The target was the bacterial large ribosomal subunit protein uL22, which helps line the ribosome's peptide exit tunnel. The site combined two helical stretches, the loop between them, and neighbouring strands and loops.

Target sequence: MEIKAQLNYFRVSPRKARAVAQLVVGLPVNTAITQLTFARKRSVPALVKLLKSAIANAKNNFRLDSKNLYVKEFRIDEAPPLKRHMPRARGRATPIKKRGSHISLVLEETKPKTQEKLKNRRNKKINT

The starting binder was an antibody Fv: VH: EVQLVESGGGLVQPGGSLRLSCAASGFTFSNYRMHWVRQAPGKGLEWVGWILPGNGTTDYADSVKGRFTISADTSKNTAYLQMNSLRAEDTAVYYCARQVQGIFYWGQGTLVTVSS VL: DIQMTQSPSSLSASVGDRVTITCRASQDIEGWLAWYQQKPGKAPKLLIYSADSLESGVPSRFSGSGSGTDFTLTISSLQPEDFATYYCQQGFGIRPTFGQGTKVEIK

This is the structural model for those sequences.
């Protein structure tokens, strides 16, 4: 089962965001949070927030324990640049181009089990 | 079908160099952390290092850091282990492995013998 | 690094015996533990993933249990093809580590 989350128009260049996000692809989600936090980069707070929101979604909406989730994909795509001018003192404006990123996160439950094993897992959790 | 095929092992003198290859097929190579693991004769498994092929990030065991370099060519679906300044204690079967959910799926291994 | 301590280092057993191998992690690895079987001259083969889940094609006499730091592999009735070396491996940390192995020999 896959849990998806997205953050669009994030104001970090795709190169910088990708360098951080790729460190944790394939890792357990709790390990991923720890590794991102140690990276101490500007993109970390947003990436950690996105990761935590996906974990919460998995738990609250699909009843999936974080201990059974890993980062399947942490994709960073280029967003269309935001074309603005920066106001300057005395009324002058300079055109600027602000790069942004579309961030796509996929969490996956551990290797799919047989349909019978999945049913037994849910029934056991309910009965306890 | 997923396959990992190691090659490039052989006999080399102490202080020499050797490059191993791991040809991968049956999966999207750039999406999976690839590992090298070695096993000295009669000994257990020792992790050597990993690479993320999509961005080239690597990590190494302390025993090989500075001497070994892991690289990948995503156009050839191949990971490489460059071994320099080889020592007798580097004699081992070298496996490449694909990591999925913290689990290793192994190649067949290639033997490296470091001897005078 | 997370150290994995495996016990025993070797054991002798007869066909039909129940065999238990333990693995202890130096820190909590949740359930991110795998068990591998290795026969001489062969690559390791996955038996158990996620501490207690049986890999496809692996006989049901193999089972795993545990979470956190203490894990067990059990072979309920040892068969001739089960004489091999067994390794645990943690997949929790960014650097995977292995137990030192348990050699299961014919008595």
């Amino acid at each position: 089962m896959e849990i998806k989350a997205q953050l669009n128009y994030f104001r970090v260049s795709p190169r910088k965001a990708r360098a951080v996000a790729q460190l944790v692809v394939g890792l357990p989600v709790n390990t991923a949070i720890t590794q991102l936090t140690f990276a101490r980069k500007r993109s970390v707070p947003a990436l950690v927030k996105l990761l935590k929101s996906a974990i919460a979604n998995a738990k609250n909406n699909f009843r999936l324990d974080s201990k059974n989730l890993y980062v399947k994909e942490f994709r960073i795509d280029e967003a269309p640049p935001l074309k603005r001018h920066m106001p300057r003192a005395r009324g002058r404006a300079t055109p600027i181009k602000k790069r942004g990123s579309h961030i796509s996160l996929v969490l996956e439950e551990t290797k799919p089990k047989t349909q019978e094993k999945l049913k037994n897992r849910r029934n056991k959790k309910i009965n306890t | 079908e997923v396959q990992l095929v190691e090659s490039g092992g052989g006999l080399v003198q102490p202080g020499g160099s050797l490059r191993l290859s791991c040809a991968a097929s049956g999966f999207t190579f750039s999406n999976y952390r690839m590992h090298w693991v070695r096993q000295a004769p009669g000994k257990g498994l020792e992790w050597v290092g990993w690479i993320l092929p999509g961005n080239g990030t690597t990590d190494y065991a302390d025993s090989v850091k500075g001497r070994f370099t892991i690289s990948a060519d995503t156009s050839k679906n191949t990971a490489y282990l460059q071994m320099n300044s080889l020592r007798a204690e580097d004699t081992a079967v070298y496996y490449c492995a694909r990591q999925v959910q913290g689990i290793f799926y192994w190649g067949q291994g290639t033997l490296v013998t470091v001897s005078s | 690094d997370i150290q994995m301590t495996q016990s025993p280092s070797s054991l002798s057993a007869s066909v039909g015996d129940r065999v238990t191998i333990t693995c202890r992690a130096s820190q909590d690895i949740e359930g991110w533990l795998a068990w591998y079987q290795q026969k001489p001259g062969k690559a390791p083969k996955l038996l158990i993933y996620s501490a207690d889940s049986l890999e496809s094609g692996v006989p049901s006499r193999f089972s795993g249990s545990g979470s956190g730091t203490d894990f067990t592999l059990t072979i309920s009735s040892l068969q001739p093809e089960d004489f091999a070396t067994y390794y645990c491996q943690q997949g929790f940390g960014i650097r995977p580590t292995f137990g030192q192995g348990t050699k299961v020999e014919i008595k």

None of these binders was made or assayed, so every structure and outcome is a prediction. Numbering runs sequentially along each chain; binder residues carry VH or VL, and unprefixed residues are the target's.

At the start, VL W32 lay against a patch around P28 and Y70, flanked by VL E30 and VH Q101. VL F92 and VL I94 met T31 and Q35, while VH R33 hydrogen-bonded to the L23 backbone.

The first trial, VH L52->I/N55->D, altered two CDR-H2 residues: the leucine grazed Q22 and L23, the asparagine only Q22. The pair likely made a looser binder than the starting design. No reliable pose emerged, so the contacts could not say whether the shifted branch or the added charge was responsible.

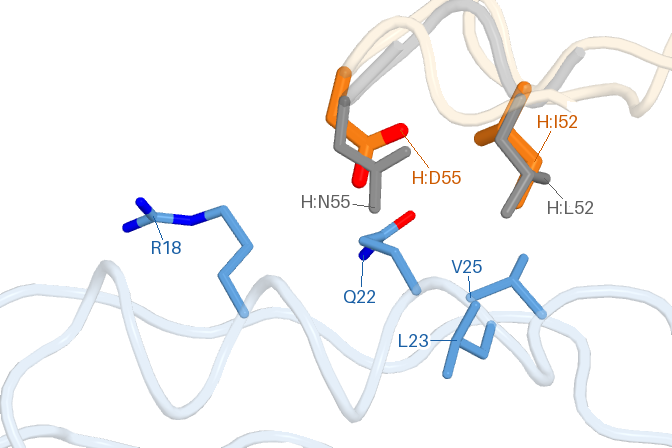
VH L52->I/N55->D near Q22 and L23, with old side chains gray, new ones orange and target residues blue. Dashes in these pictures mark polar contacts in a single prediction; the discussion ignores those that don't recur across predictions.

Next, VH R33->W/L52->Q with VL D52->E replaced the CDR-H1 arginine bonded to L23, the leucine near Q22, and a CDR-L2 aspartate with no steady partner. Predicted recognition was far poorer than in the incumbent, and the Fv could not be placed with confidence. Tryptophan plausibly could not reproduce arginine's long, flexible reach to the backbone.

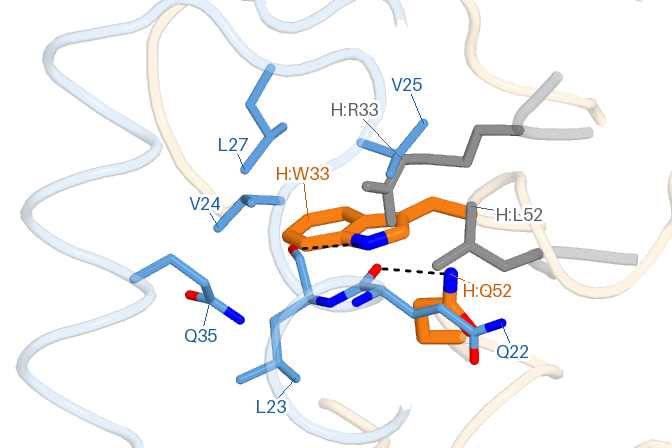
VH R33->W/L52->Q beside Q22, L23 and V25.

VH R33->M with VL Y49->E changed the same arginine and a framework tyrosine that brushed P112 and K113. Computed affinity fell sharply, and the binding mode became uncertain. Methionine is long and flexible but its side chain donates no hydrogen bond, which may have mattered, as may the new framework charge.

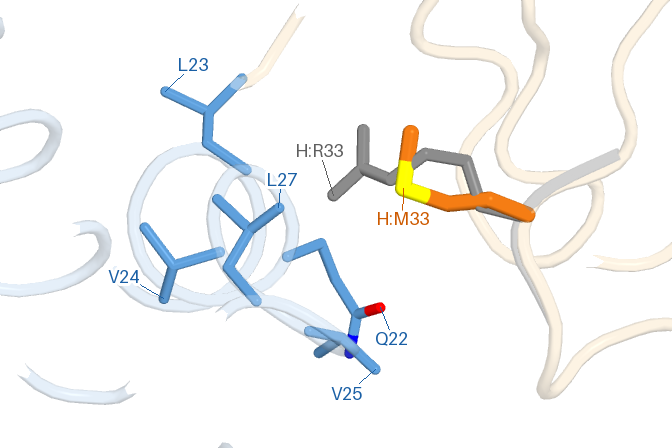
VH R33->M near L23, V25 and L27.

The fourth trial joined VH N55->S, near Q22, to VL W32->Y/F92->Y. The CDR-L1 tryptophan had covered P28, K67, L69, Y70 and T110 and bonded to the K67 backbone; the CDR-L3 phenylalanine had touched P28, its backbone bonding to T31. The result was predicted to be a much looser binder. It had no dependable pose, but tyrosine may have been too small for the patch under the indole.

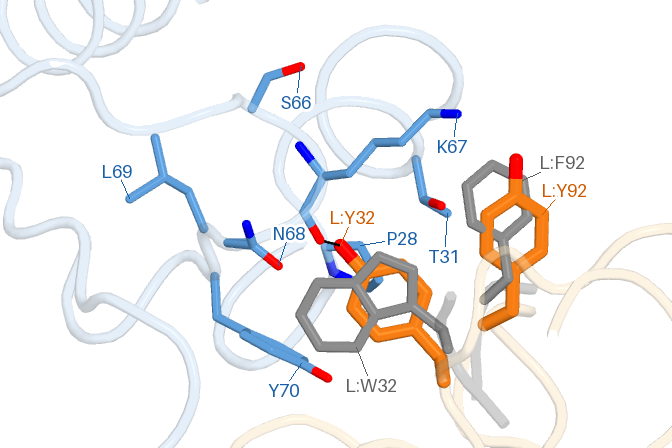
VL W32->Y/F92->Y around P28, T31, K67 and Y70.

VH N31->S/N55->D/Q99->L made one swap in each VH CDR, where only VH N55 had even lightly touched the target, at Q22. Modelled recognition improved, and this became the incumbent. VH D55 now hydrogen-bonded to Q22, VH S31 skimmed Q22 and V25, VH L99 approached G26, and the unchanged VH Y32 settled against V25. No single swap could be credited, though the aspartate's presence here cast suspicion on the isoleucine in the first trial.

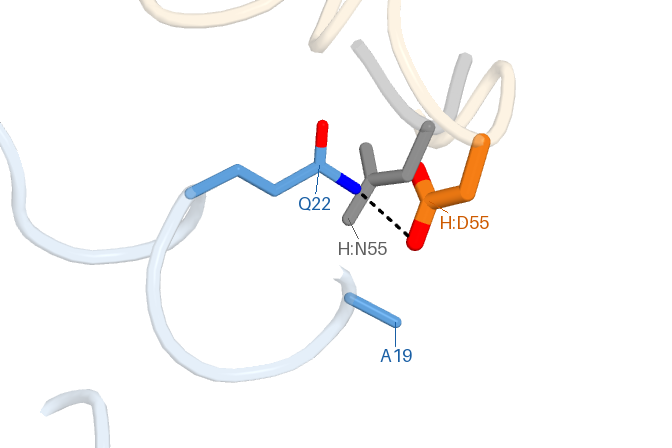
VH N55->D beside A19 and Q22.

On that background, VL D52->W/I94->T replaced an aspartate now salt-bridged to K111 and a CDR-L3 isoleucine resting on Q35. Predicted affinity dropped steeply, with no trustworthy pose to inspect. Losing both a charge pair and some nonpolar surface was a reasonable explanation.

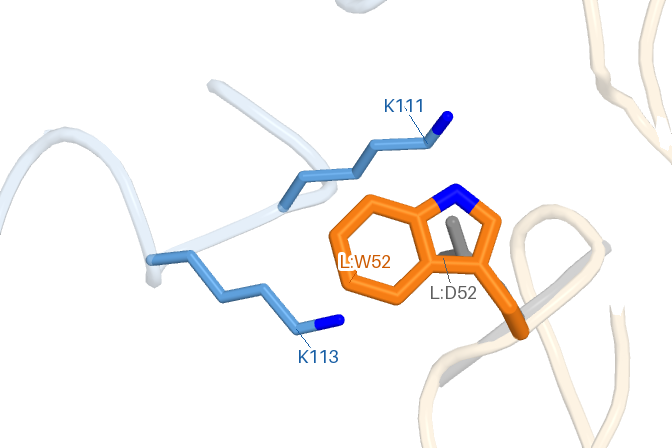
VL D52->W near K111 and K113.

The seventh trial was VH Q101->F with VL D52->G/F92->M. The CDR-H3 glutamine had lain against Y70 and T110 and paired its backbone with that of G26; the VL residues held K111 and T31, respectively. These swaps likely loosened binding greatly. The geometry was unresolved, but glycine could not have kept the salt bridge, making it one suspect.

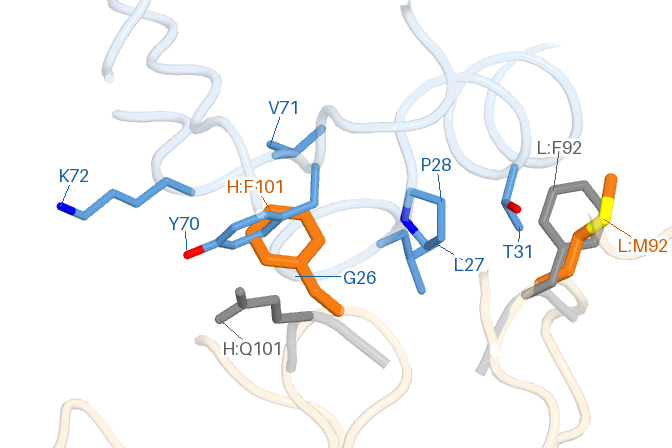
VH Q101->F and VL F92->M around G26, P28, T31 and Y70.

VH Y32->L with VL E30->D/F92->T shrank three side chains: the tyrosine on V25, the CDR-L1 glutamate that bonded to N30 and leaned on K67, and the phenylalanine whose backbone met T31. Computed recognition was much poorer, and no clear pose remained. The shorter replacements may have fallen short of the target surface.

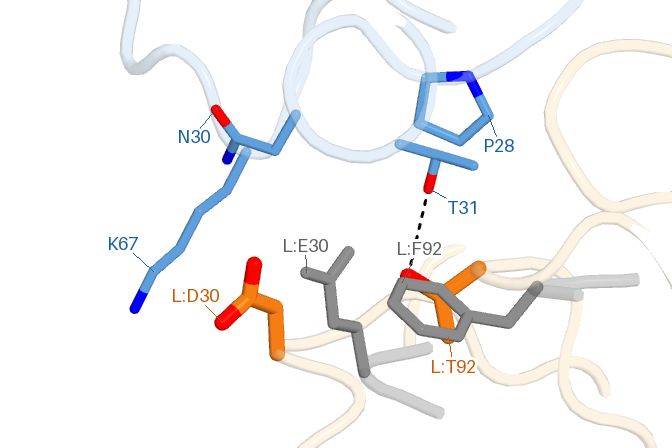
VL E30->D/F92->T near N30, T31 and K67.

Then came VH S31->D with VL F92->I, at the serine skimming Q22 and V25 and the phenylalanine bonded to T31. Predicted affinity rose, and both swaps were carried forward. VL I92 kept the backbone bond, which evidently needed no aromatic ring, and VH D31 just reached R18, perhaps adding some charge attraction. Elsewhere, VH R33 gained a bond to the V25 backbone and VH D55 met A19, while VL E30 lost its bond to N30.

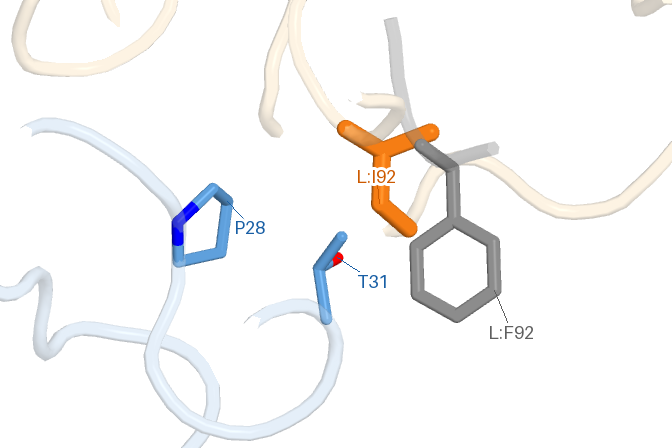
VL F92->I beside P28 and T31.

The tenth trial combined VH L52->Y with VL E30->Q/W32->F. The leucine by now sat against Q22 and L23, the glutamate against K67, and the tryptophan across P28, N68, L69, Y70 and T110. The variant was expected to bind far more loosely than the incumbent. With no credible pose, crowding near L23 and reduced coverage around P28 were only guesses.

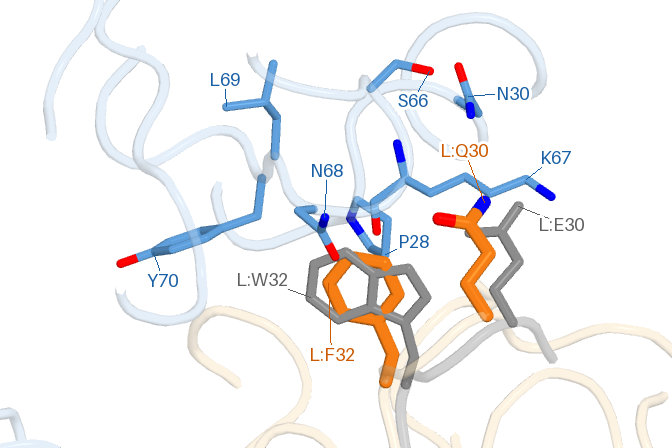
VL E30->Q/W32->F around P28, N30, K67 and Y70.

VH D31->T/D55->L/Q101->R replaced the aspartate grazing R18, Q22 and V25, the aspartate on A19, and the glutamine that touched Y70 and hydrogen-bonded to G26 and T110. Predicted recognition improved, giving a new incumbent. In a shifted pose, VH L55 covered A19 and Q22, VH T31 stayed peripheral, and VH R101 kept G26 and Y70 but released T110. VL E30 regained N30, while VH R33 lost V25 and L27, and VH W50 left L23. Leucine may have suited the helix's nonpolar surface, but with so much lost, the contacts did not fully explain the gain.

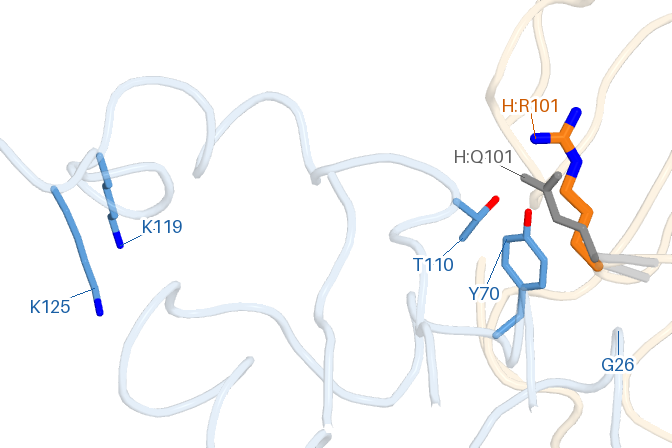
VH Q101->R near G26, Y70 and T110.

VH T31->H with VL W32->L/G91->M changed the threonine near Q22 and V25, the tryptophan spanning P28, K67, N68, L69 and T110, and a CDR-L3 glycine just reaching P28. Modelled affinity fell. The Fv moved, and VL L32 touched only P28 and K67. New hydrogen bonds, including the VL M91 backbone to T31 and VH R33 to Q35, apparently did not repay that shrinkage and the lost contacts with V25 and A19.

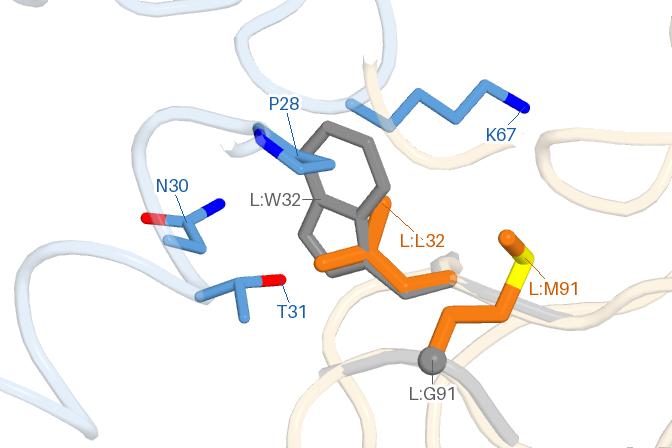
VL W32->L/G91->M beside P28, T31 and K67.

VL E30->G/W32->F/I94->S replaced the glutamate on N30 and K67, that same tryptophan, and the isoleucine on L27 and Q35. This likely made a far looser binder. VL F32 still covered the tryptophan's patch, but VL G30 only brushed K67 and N68, and VL S94 had no steady contact. The pose shifted, drawing VH toward Q35 and breaking the bond from VH R33 to L23. The flanking swaps may therefore have mattered more than the smaller ring.

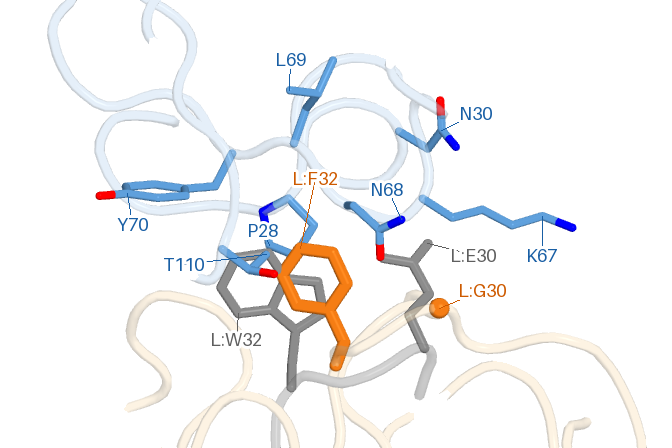
VL E30->G/W32->F around P28, N30, K67 and Y70.

VH R33->L/L55->M with VL W32->I exchanged the arginine bonded to L23, the leucine on A19 and Q22, and the tryptophan over P28. Computed recognition was far poorer, with no convincing pose. Aliphatic side chains probably replaced neither the hydrogen bond donor nor the broad ring.

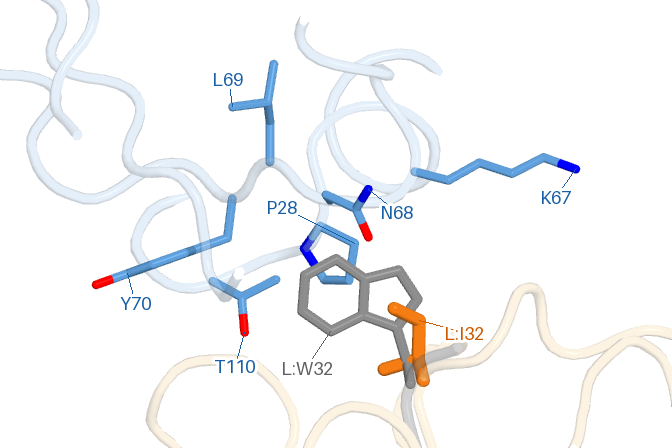
VL W32->I near P28, K67, L69 and T110.

The best design overall came from the eleventh trial and was predicted to bind far better than the start. It carried VH N31->T/N55->L/Q99->L/Q101->R and VL F92->I.

Final sequence: VH: EVQLVESGGGLVQPGGSLRLSCAASGFTFSTYRMHWVRQAPGKGLEWVGWILPGLGTTDYADSVKGRFTISADTSKNTAYLQMNSLRAEDTAVYYCARLVRGIFYWGQGTLVTVSS VL: DIQMTQSPSSLSASVGDRVTITCRASQDIEGWLAWYQQKPGKAPKLLIYSADSLESGVPSRFSGSGSGTDFTLTISSLQPEDFATYYCQQGIGIRPTFGQGTKVEIK

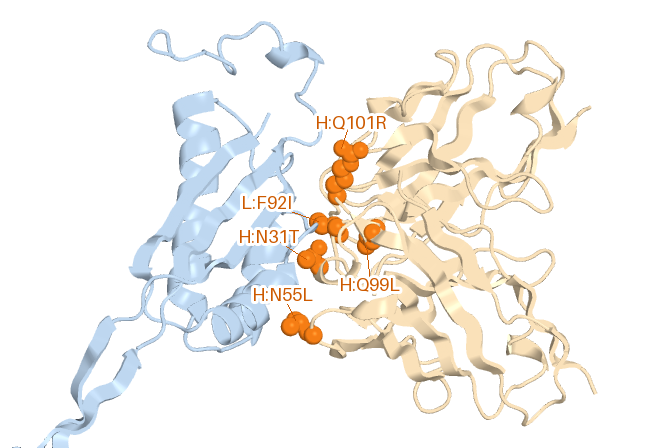
The final complex, with the target pale blue, the binder pale orange and side chains that differ from the start as orange spheres.

For this target, the predictions favored a broad tryptophan at VL 32 over P28 and the K67 to L69 stretch, and an arginine at VH 33 reaching the L23 backbone. Around these they favored acidic side chains at VL 30 and VL 52, facing N30 and K111, and nonpolar packing from VH Y32 on V25, VH L52 on L23, VH L55 on A19 and Q22, VH V100 on Y70, and VL I94 on L27 and Q35. VH 101 and VL 92 bonded to G26 and T31 through their backbones and accepted arginine and isoleucine, respectively, while peripheral VH 31 accepted several small polar residues.

The predictions disfavored every variant that replaced VH R33, VH L52, VL E30, VL W32, VL D52 or VL I94, even conservatively. Because swaps always came in groups, none was proven indispensable alone, but shrinking these side chains or removing their charges appeared best avoided.